The binder, a nanobody, covers two short strands and their adjoining loops at the C-terminal end of a pentapeptide repeat-containing protein from unclassified Candidatus Peregrinibacteria.

Target sequence: MDVDAFIKFIETNDVLTGKFEFCRNEDLMDLDFVNKRFVDFELRGGDYASGSFINCTFDRVLFKDLTLVGVSFGNCDFIDCKLSNVESDFSLSNCRIGHFTTTQESF

Starting nanobody: QVQLQESGGGLVQAGGSLRLSCAASGSDSRISTADWDRQAPGKQRELVATIDSDGDTYYADSVKGRFTISRDNAKNTVYLQMNSLKPEDTAVYYCNALMISSSGNAKAYWGQGTQVTVSS

Structure prediction before any mutation:
């Protein structure tokens, strides 16, 4: 997936669905997502460090084979989400975590 | 700093019961969500049960009605009560958790696994 196309997709839509794949180390750092609703969304690969999600909803979202270290989530809701093989250490401020699973499938 | 310590595995006869425990240790981190996975030899890892921060639970069809996931927030511990065990439940059971510190940092942790062996 082309990074510039992905960014334009995000910028032009408030409700986001689909499957997006990048190499694990693809530079997606410093991205800010505001007022987005991710629904039935798969994000595979990428390094999102120093980015943020503000006032976002994640409904049935899979984060797979990617890095969220140093990402901040503010005023977000997570509903039926999954982290699979994700490098974590992200911050949460005023977030609701509903049904949310973690796994490392490459054991 | 944070560690997940699994216990309670072992050898048991079919029809028996075991209780697995997963205790989180760390100064100020709390279990937000947790789940138990299992992996039998030659098989893919599968989700067994999950419990969220509100205490709502979800189960794989293969264990529904026999296994119960629960939590004790005061002890920062998650449990898996396994009743009516069958030989097909034989696997390494892993505890996984999203841990949240008092500063709001979230980090996923995985246990080392505990062997459950059910003899016929």

Every structure and every change in binding described here is computed, not measured. Numbering is sequential along each chain rather than by an antibody scheme, and mutated residues always belong to the binder.

At the start, CDR3 runs along the target strand from Ser88 to Leu92, pairing backbone to backbone. CDR1 and CDR2 meet the target between Ile97 and Phe100, while framework residues Arg45 and Trp110 rest against its tail. Each design is compared with its parent, the best sequence up to that point.

Asn96Ser shortens a CDR3 residue that only grazes target Thr102. The model suggests that it leaves affinity where it was. The serine hydrogen-bonds to Thr102, and binder Lys107 settles against target Ser88, but the new bond may only replace one with water. The parent stays.

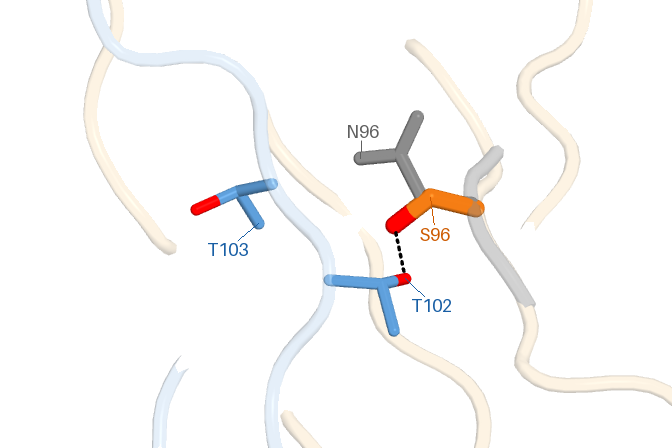
Asn96Ser near target Thr102 and Thr103, with the old side chain in gray, the new one in orange and target residues in blue. The close-ups each come from a single predicted structure, whose polar contacts are dashed; a bond that most other predictions lack is treated as absent in the text.

Asp35Tyr puts an aromatic ring in CDR1, where the aspartate lightly brushes target Thr101 and Thr102. This likely makes a looser binder than the parent in the model, and it is dropped. No reliable placement emerges, so crowding of the target strand by the ring is only a guess.

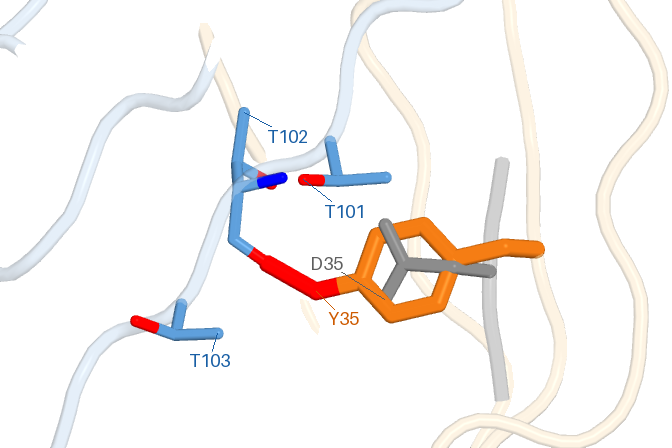
Asp35Tyr beside target Thr101, Thr102 and Thr103.

Asp54Leu + Leu98Phe changes a CDR2 aspartate with no lasting target contact and a CDR3 leucine that lies against target Phe100. In silico, the pair should lower affinity sharply. The complex becomes uncertain. Phenylalanine may be too large for the space beside Phe100, though the lost aspartate could also matter. Neither mutation is kept.

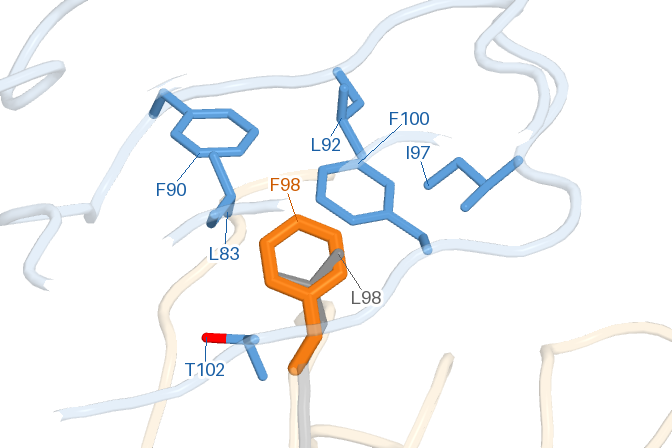
Leu98Phe among target Phe90, Leu92, Phe100 and Thr102.

Thr50Gln lengthens a CDR2 side chain that rests on target His99. It probably leaves the modelled binding just as tight. Glutamine keeps that contact, adds a hydrogen bond to His99 and reaches target Thr101. The cost of ordering a flexible side chain may cancel the gain, and Thr50 stays.

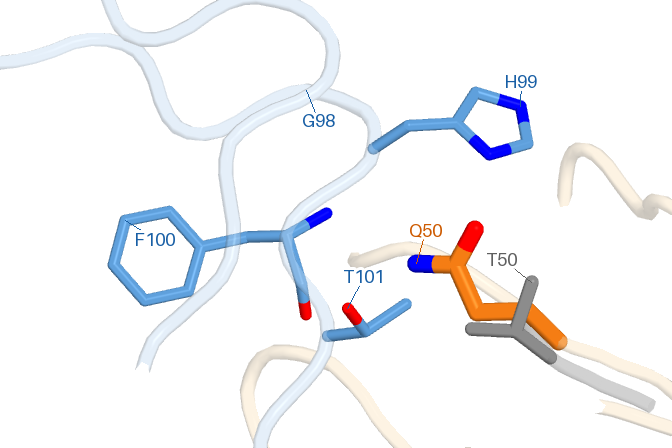
Thr50Gln with target His99, Phe100 and Thr101.

Asp35Ile + Asn105Thr replaces the aspartate skimming target Thr101 and Thr102, along with a CDR3 asparagine at the fringe of target Asp89, Phe90 and Ser91. The model suggests that affinity ends up lower than before. It cannot place the binder with confidence, so contacts offer no explanation, and the pair is set aside.

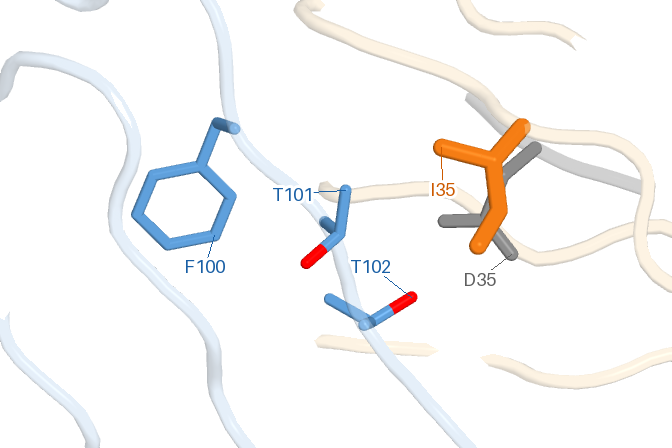
Asp35Ile facing target Phe100, Thr101 and Thr102.

Asp52Ser + Asp56Val removes two negative charges from CDR2. Asp52 lies against target Gly98, while Asp56 has no stable partner. The pair likely makes a tighter binder in the prediction, and this design becomes the parent. Ser52 hardly reaches Gly98, Val56 makes no persistent contact, and binder Arg45 gains a hydrogen bond to the backbone of target Gln104. The local contacts explain little. Shedding negative charge may help against an acidic target, but neither mutation can be credited alone.

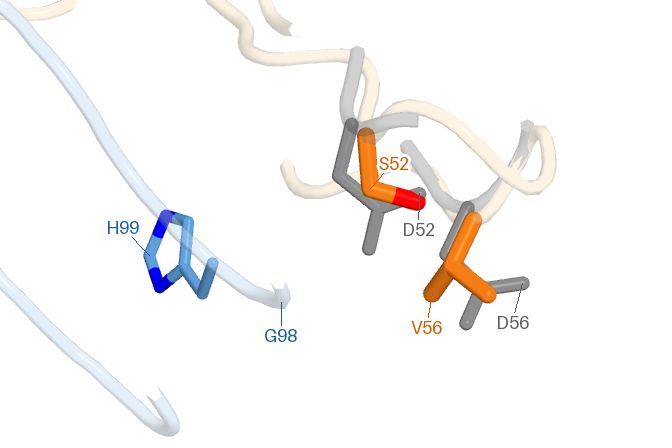
Asp52Ser + Asp56Val near target Gly98 and His99.

Ser32Phe + Lys107His alters a CDR1 serine just within reach of target Ile97 and a CDR3 lysine lying against target Asp89. In silico, this should weaken binding greatly. No dependable complex forms. Added bulk in CDR1 and the loss of a positive charge beside Asp89 are both plausible causes. The parent is unchanged.

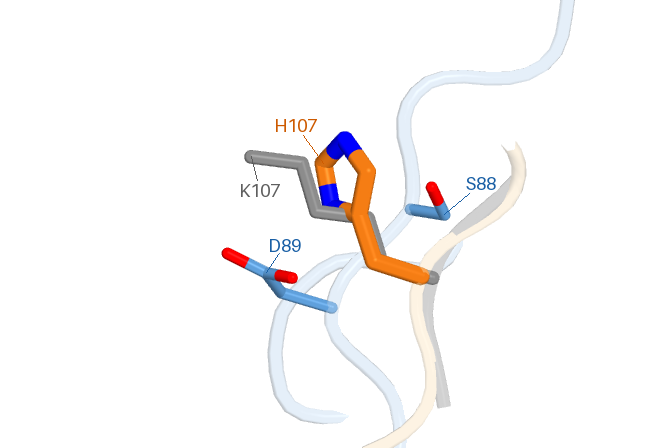
Lys107His next to target Ser88 and Asp89.

Tyr58Glu + Ala108Asn changes a CDR2 tyrosine resting on target His99 and a CDR3 alanine that touches target Thr102 and hydrogen-bonds through its backbone to target Ser88. The pair probably leaves the modelled binder holding on far more tightly, and both mutations are carried forward.

Asn108 lies against target Gln104 and hydrogen-bonds to it, while Glu58 has no steady partner in this structure. The whole binder shifts. Its Thr33 gives up a bond to the target Phe100 backbone and settles on target Thr101 and Thr102, and its Leu47 meets target Thr103. Binder Asp35 loses a bond to the Thr102 backbone, and binder Thr50 leaves Thr101. The gain may come from this new seating, which either mutation could promote.

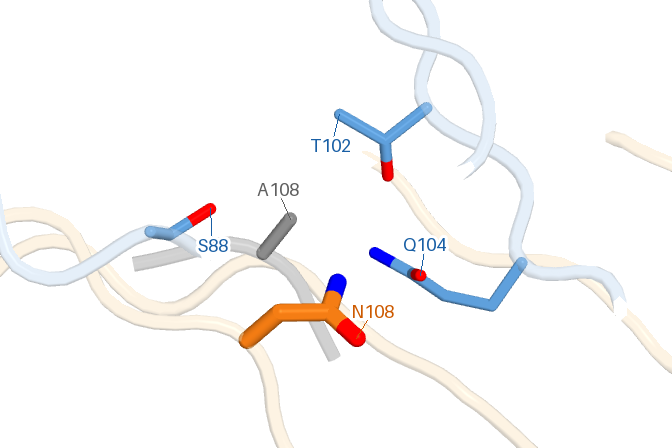
Ala108Asn with target Ser88, Thr102 and Gln104.

Lys107His now comes alone, with the lysine still against target Asp89. The model suggests that it lowers affinity, so the lysine is retained. Histidine still touches Asp89, but binder Asn105 loses its hydrogen bond to the target Phe90 backbone, and binder Ala106 loses its backbone pairing with Asp89. A shorter, mostly neutral ring seems less able to hold CDR3 beside this acidic residue.

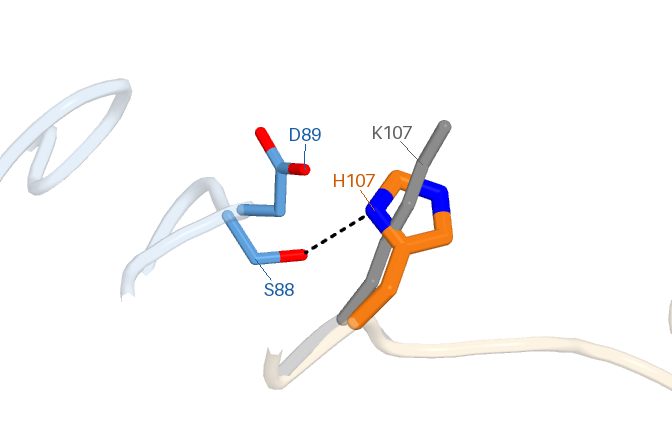
Lys107His beside target Ser88 and Asp89.

Asp35Gln extends a side chain that now sits at the edge of target Thr102, Thr103 and Gln104. It likely makes a much looser binder by this computation and is discarded. Glutamine lies against target Thr101 and Thr102 and bonds to the Thr102 backbone, but the binder moves. Binder Thr33 loses its packing on those threonines and binder Leu47 leaves Thr103, evidently outweighing new contacts from binder Thr50, Ala106 and Asn108. Tyrosine, isoleucine (in a pair) and glutamine have all fared poorly here, suggesting a preference for aspartate's small size or its charge.

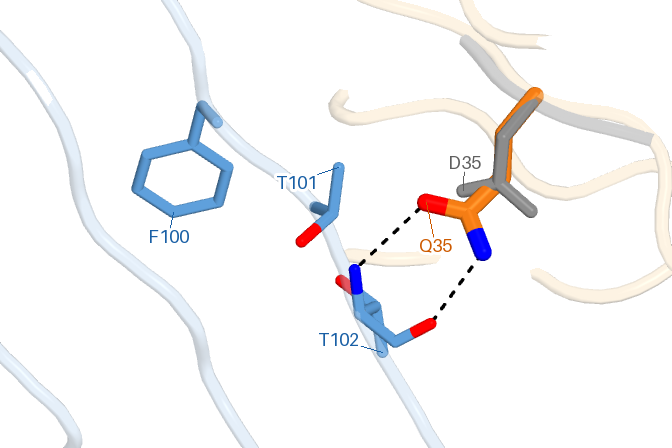
Asp35Gln near target Phe100, Thr101 and Thr102, with the old binder laid onto the new pose.

Ile100Val + Ala106Leu changes two CDR3 residues. The isoleucine rests on target Leu92, while the alanine touches target Phe90 and pairs with the backbone of Asp89 and Phe90. In silico, the combination should cut affinity steeply. The binder's position is unresolved. Valine may cover Leu92 less well, or leucine may push the paired strands apart. Both original residues stay.

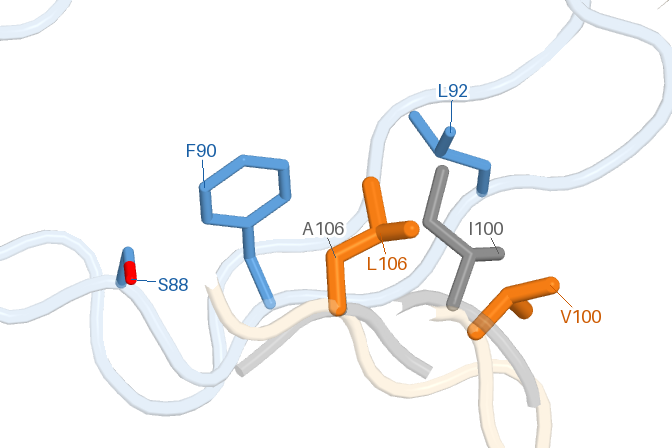
Ile100Val + Ala106Leu against target Ser88, Phe90 and Leu92.

Asn105Arg replaces an asparagine that hydrogen-bonds to target Asp89 and to the backbone of target Phe90. It probably leaves the binder gripping more tightly in the model, and it enters the parent. Arginine forms a salt bridge with Asp89, and binder Lys107 now does too. This charge pairing appears to outweigh the loss of the asparagine's bonds and of the backbone bond between binder Ala106 and Asp89.

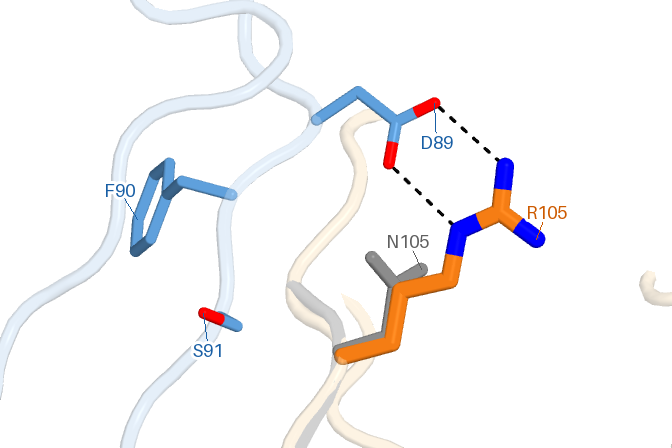
Asn105Arg with target Asp89, Phe90 and Ser91.

Asp54Arg + Tyr59Leu acts on CDR2, where Asp54 now lies against target Gly98 and His99 and hydrogen-bonds to the histidine, and Tyr59 brushes target Phe107. The model suggests that affinity falls far below the parent's, so neither is adopted. Arg54 still touches Gly98 and His99 but bonds to the Gly98 backbone instead, and Leu59 has no lasting contact. Binder Ser52 gains a bond to His99, while binder Lys107 loses its salt bridge to target Asp89. Aspartate may suit the histidine better, though the tyrosine's loss could contribute.

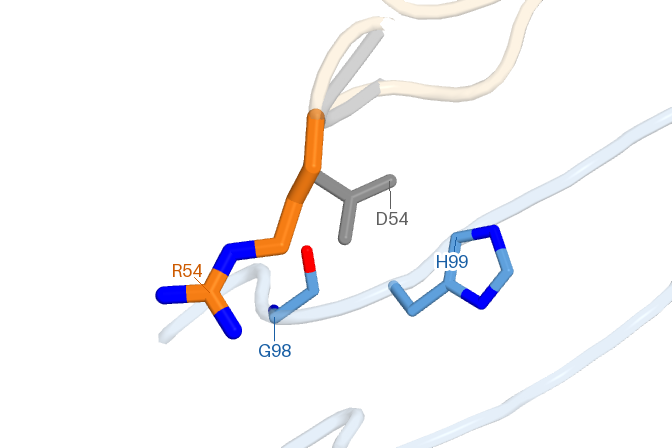
Asp54Arg beside target Gly98 and His99.

Val56Tyr + Arg105Tyr replaces a valine that now rests on target His99 and the arginine bridged to target Asp89. The pair likely gives a looser predicted binder and is not kept. Tyr56 keeps the His99 contact, and Tyr105 lies against Asp89 with a neutral hydrogen bond. Binder Lys107 lets go of Asp89, and binder Asn108 loses its bond to target Gln104. The missing salt bridges are a plausible cause, although the two mutations are not separated.

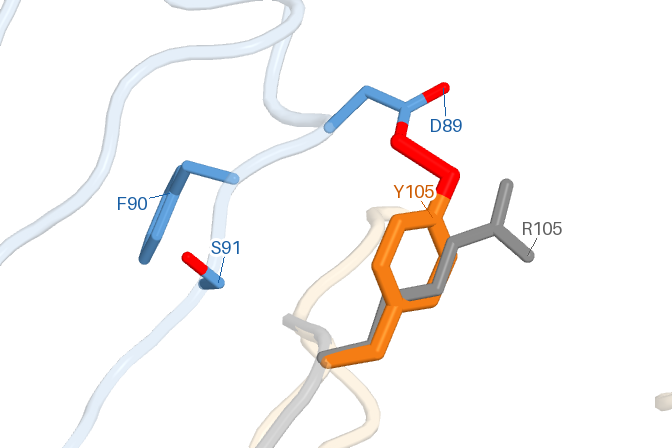
Arg105Tyr with target Asp89, Phe90 and Ser91.

Ser52Arg + Tyr59Leu changes the small serine skirting target His99, Phe100 and Thr101, plus the tyrosine that grazes target Phe107. In silico, this should reduce affinity by a wide margin. The predicted arrangement is unreliable. Arginine may not fit so near the strand, but Tyr59Leu is common to this design and the earlier steep drop with Asp54Arg, so it is also suspect. The parent stands.

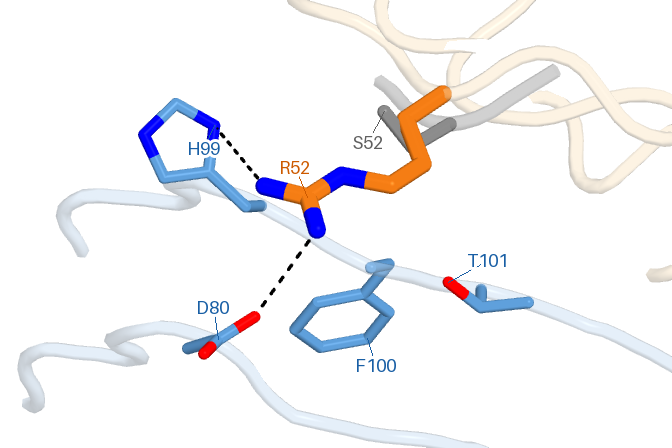
Ser52Arg near target Asp80, His99, Phe100 and Thr101.

Ala106Tyr enlarges the alanine that touches target Phe90 and pairs with its backbone. It probably leaves the computed binding far weaker, and alanine stays. The model finds no convincing way to seat the binder. Together with the earlier design containing leucine here, this suggests that strand pairing leaves little room for a side chain.

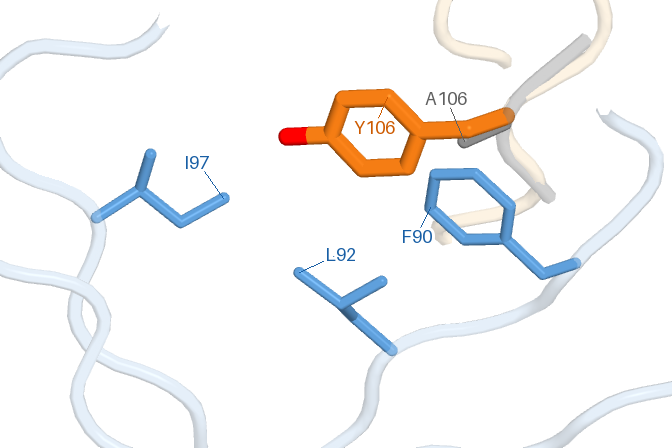
Ala106Tyr facing target Phe90, Leu92 and Ile97.

Thr33Lys + Ser52Tyr replaces the threonine that lies on target Thr101 and Thr102 and bonds to the Thr102 backbone, along with the serine bordering target His99 to Thr101. The model suggests that affinity drops greatly, and the pair is dropped. Without a trustworthy structure the cause is open, though both larger side chains could crowd the same target strand.

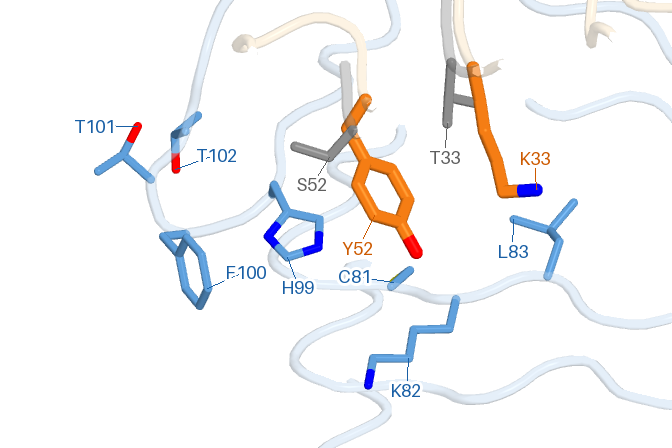
Thr33Lys + Ser52Tyr near target Lys82 and His99 through Thr102.

The best design overall is Asp52Ser + Asp56Val + Tyr58Glu + Asn105Arg + Ala108Asn. Its interface is confidently modelled, and it is predicted to bind far more tightly than the starting nanobody.

Final sequence: QVQLQESGGGLVQAGGSLRLSCAASGSDSRISTADWDRQAPGKQRELVATISSDGVTEYADSVKGRFTISRDNAKNTVYLQMNSLKPEDTAVYYCNALMISSSGRAKNYWGQGTQVTVSS

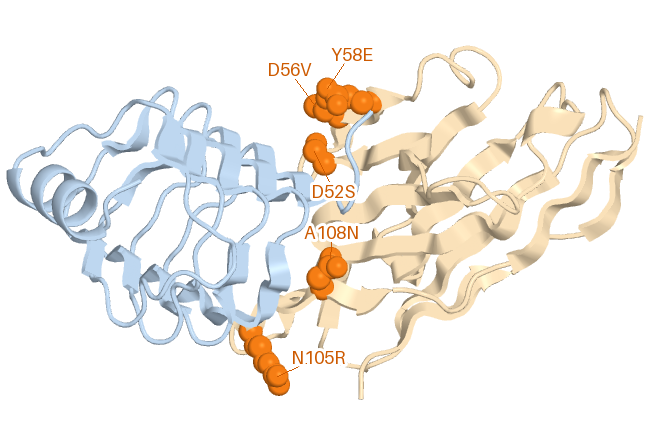
The whole final complex, with the target in pale blue, the binder in pale orange and side chains that differ from the start as orange spheres.

For this target, the predictions favor a CDR3 that pairs its backbone with target Ser88, Phe90 and Leu92 through binder Asn108, Ala106 and Gly104. Target Asp89 is best met by long, positive side chains, here Arg105 and Lys107. Position 106 should stay small, while aliphatic Leu98 and Ile100 cover target Phe100 and Leu92, respectively. The amide of binder Asn108 offers a hydrogen bond to target Gln104.

Along the other strand, the predictions favor compact side chains: binder Thr33 against target Thr101 and Thr102, Ser53 bonded to the target backbone at Gly98 and Phe100, and Asp54 and Val56 beside target His99. Binder Leu47, Thr50, Glu58 and Ala60 gather around target Phe107, and binder Trp110 rests on target Gln104.

They argue against bulk at binder positions 35 and 106 and against removing positive charge near target Asp89. Large residues at binder position 52 and the loss of Tyr59 also look risky, though these appear only in paired mutations. An extra hydrogen bond alone is no assurance of better predicted affinity, especially if it moves the binder away from its other contacts.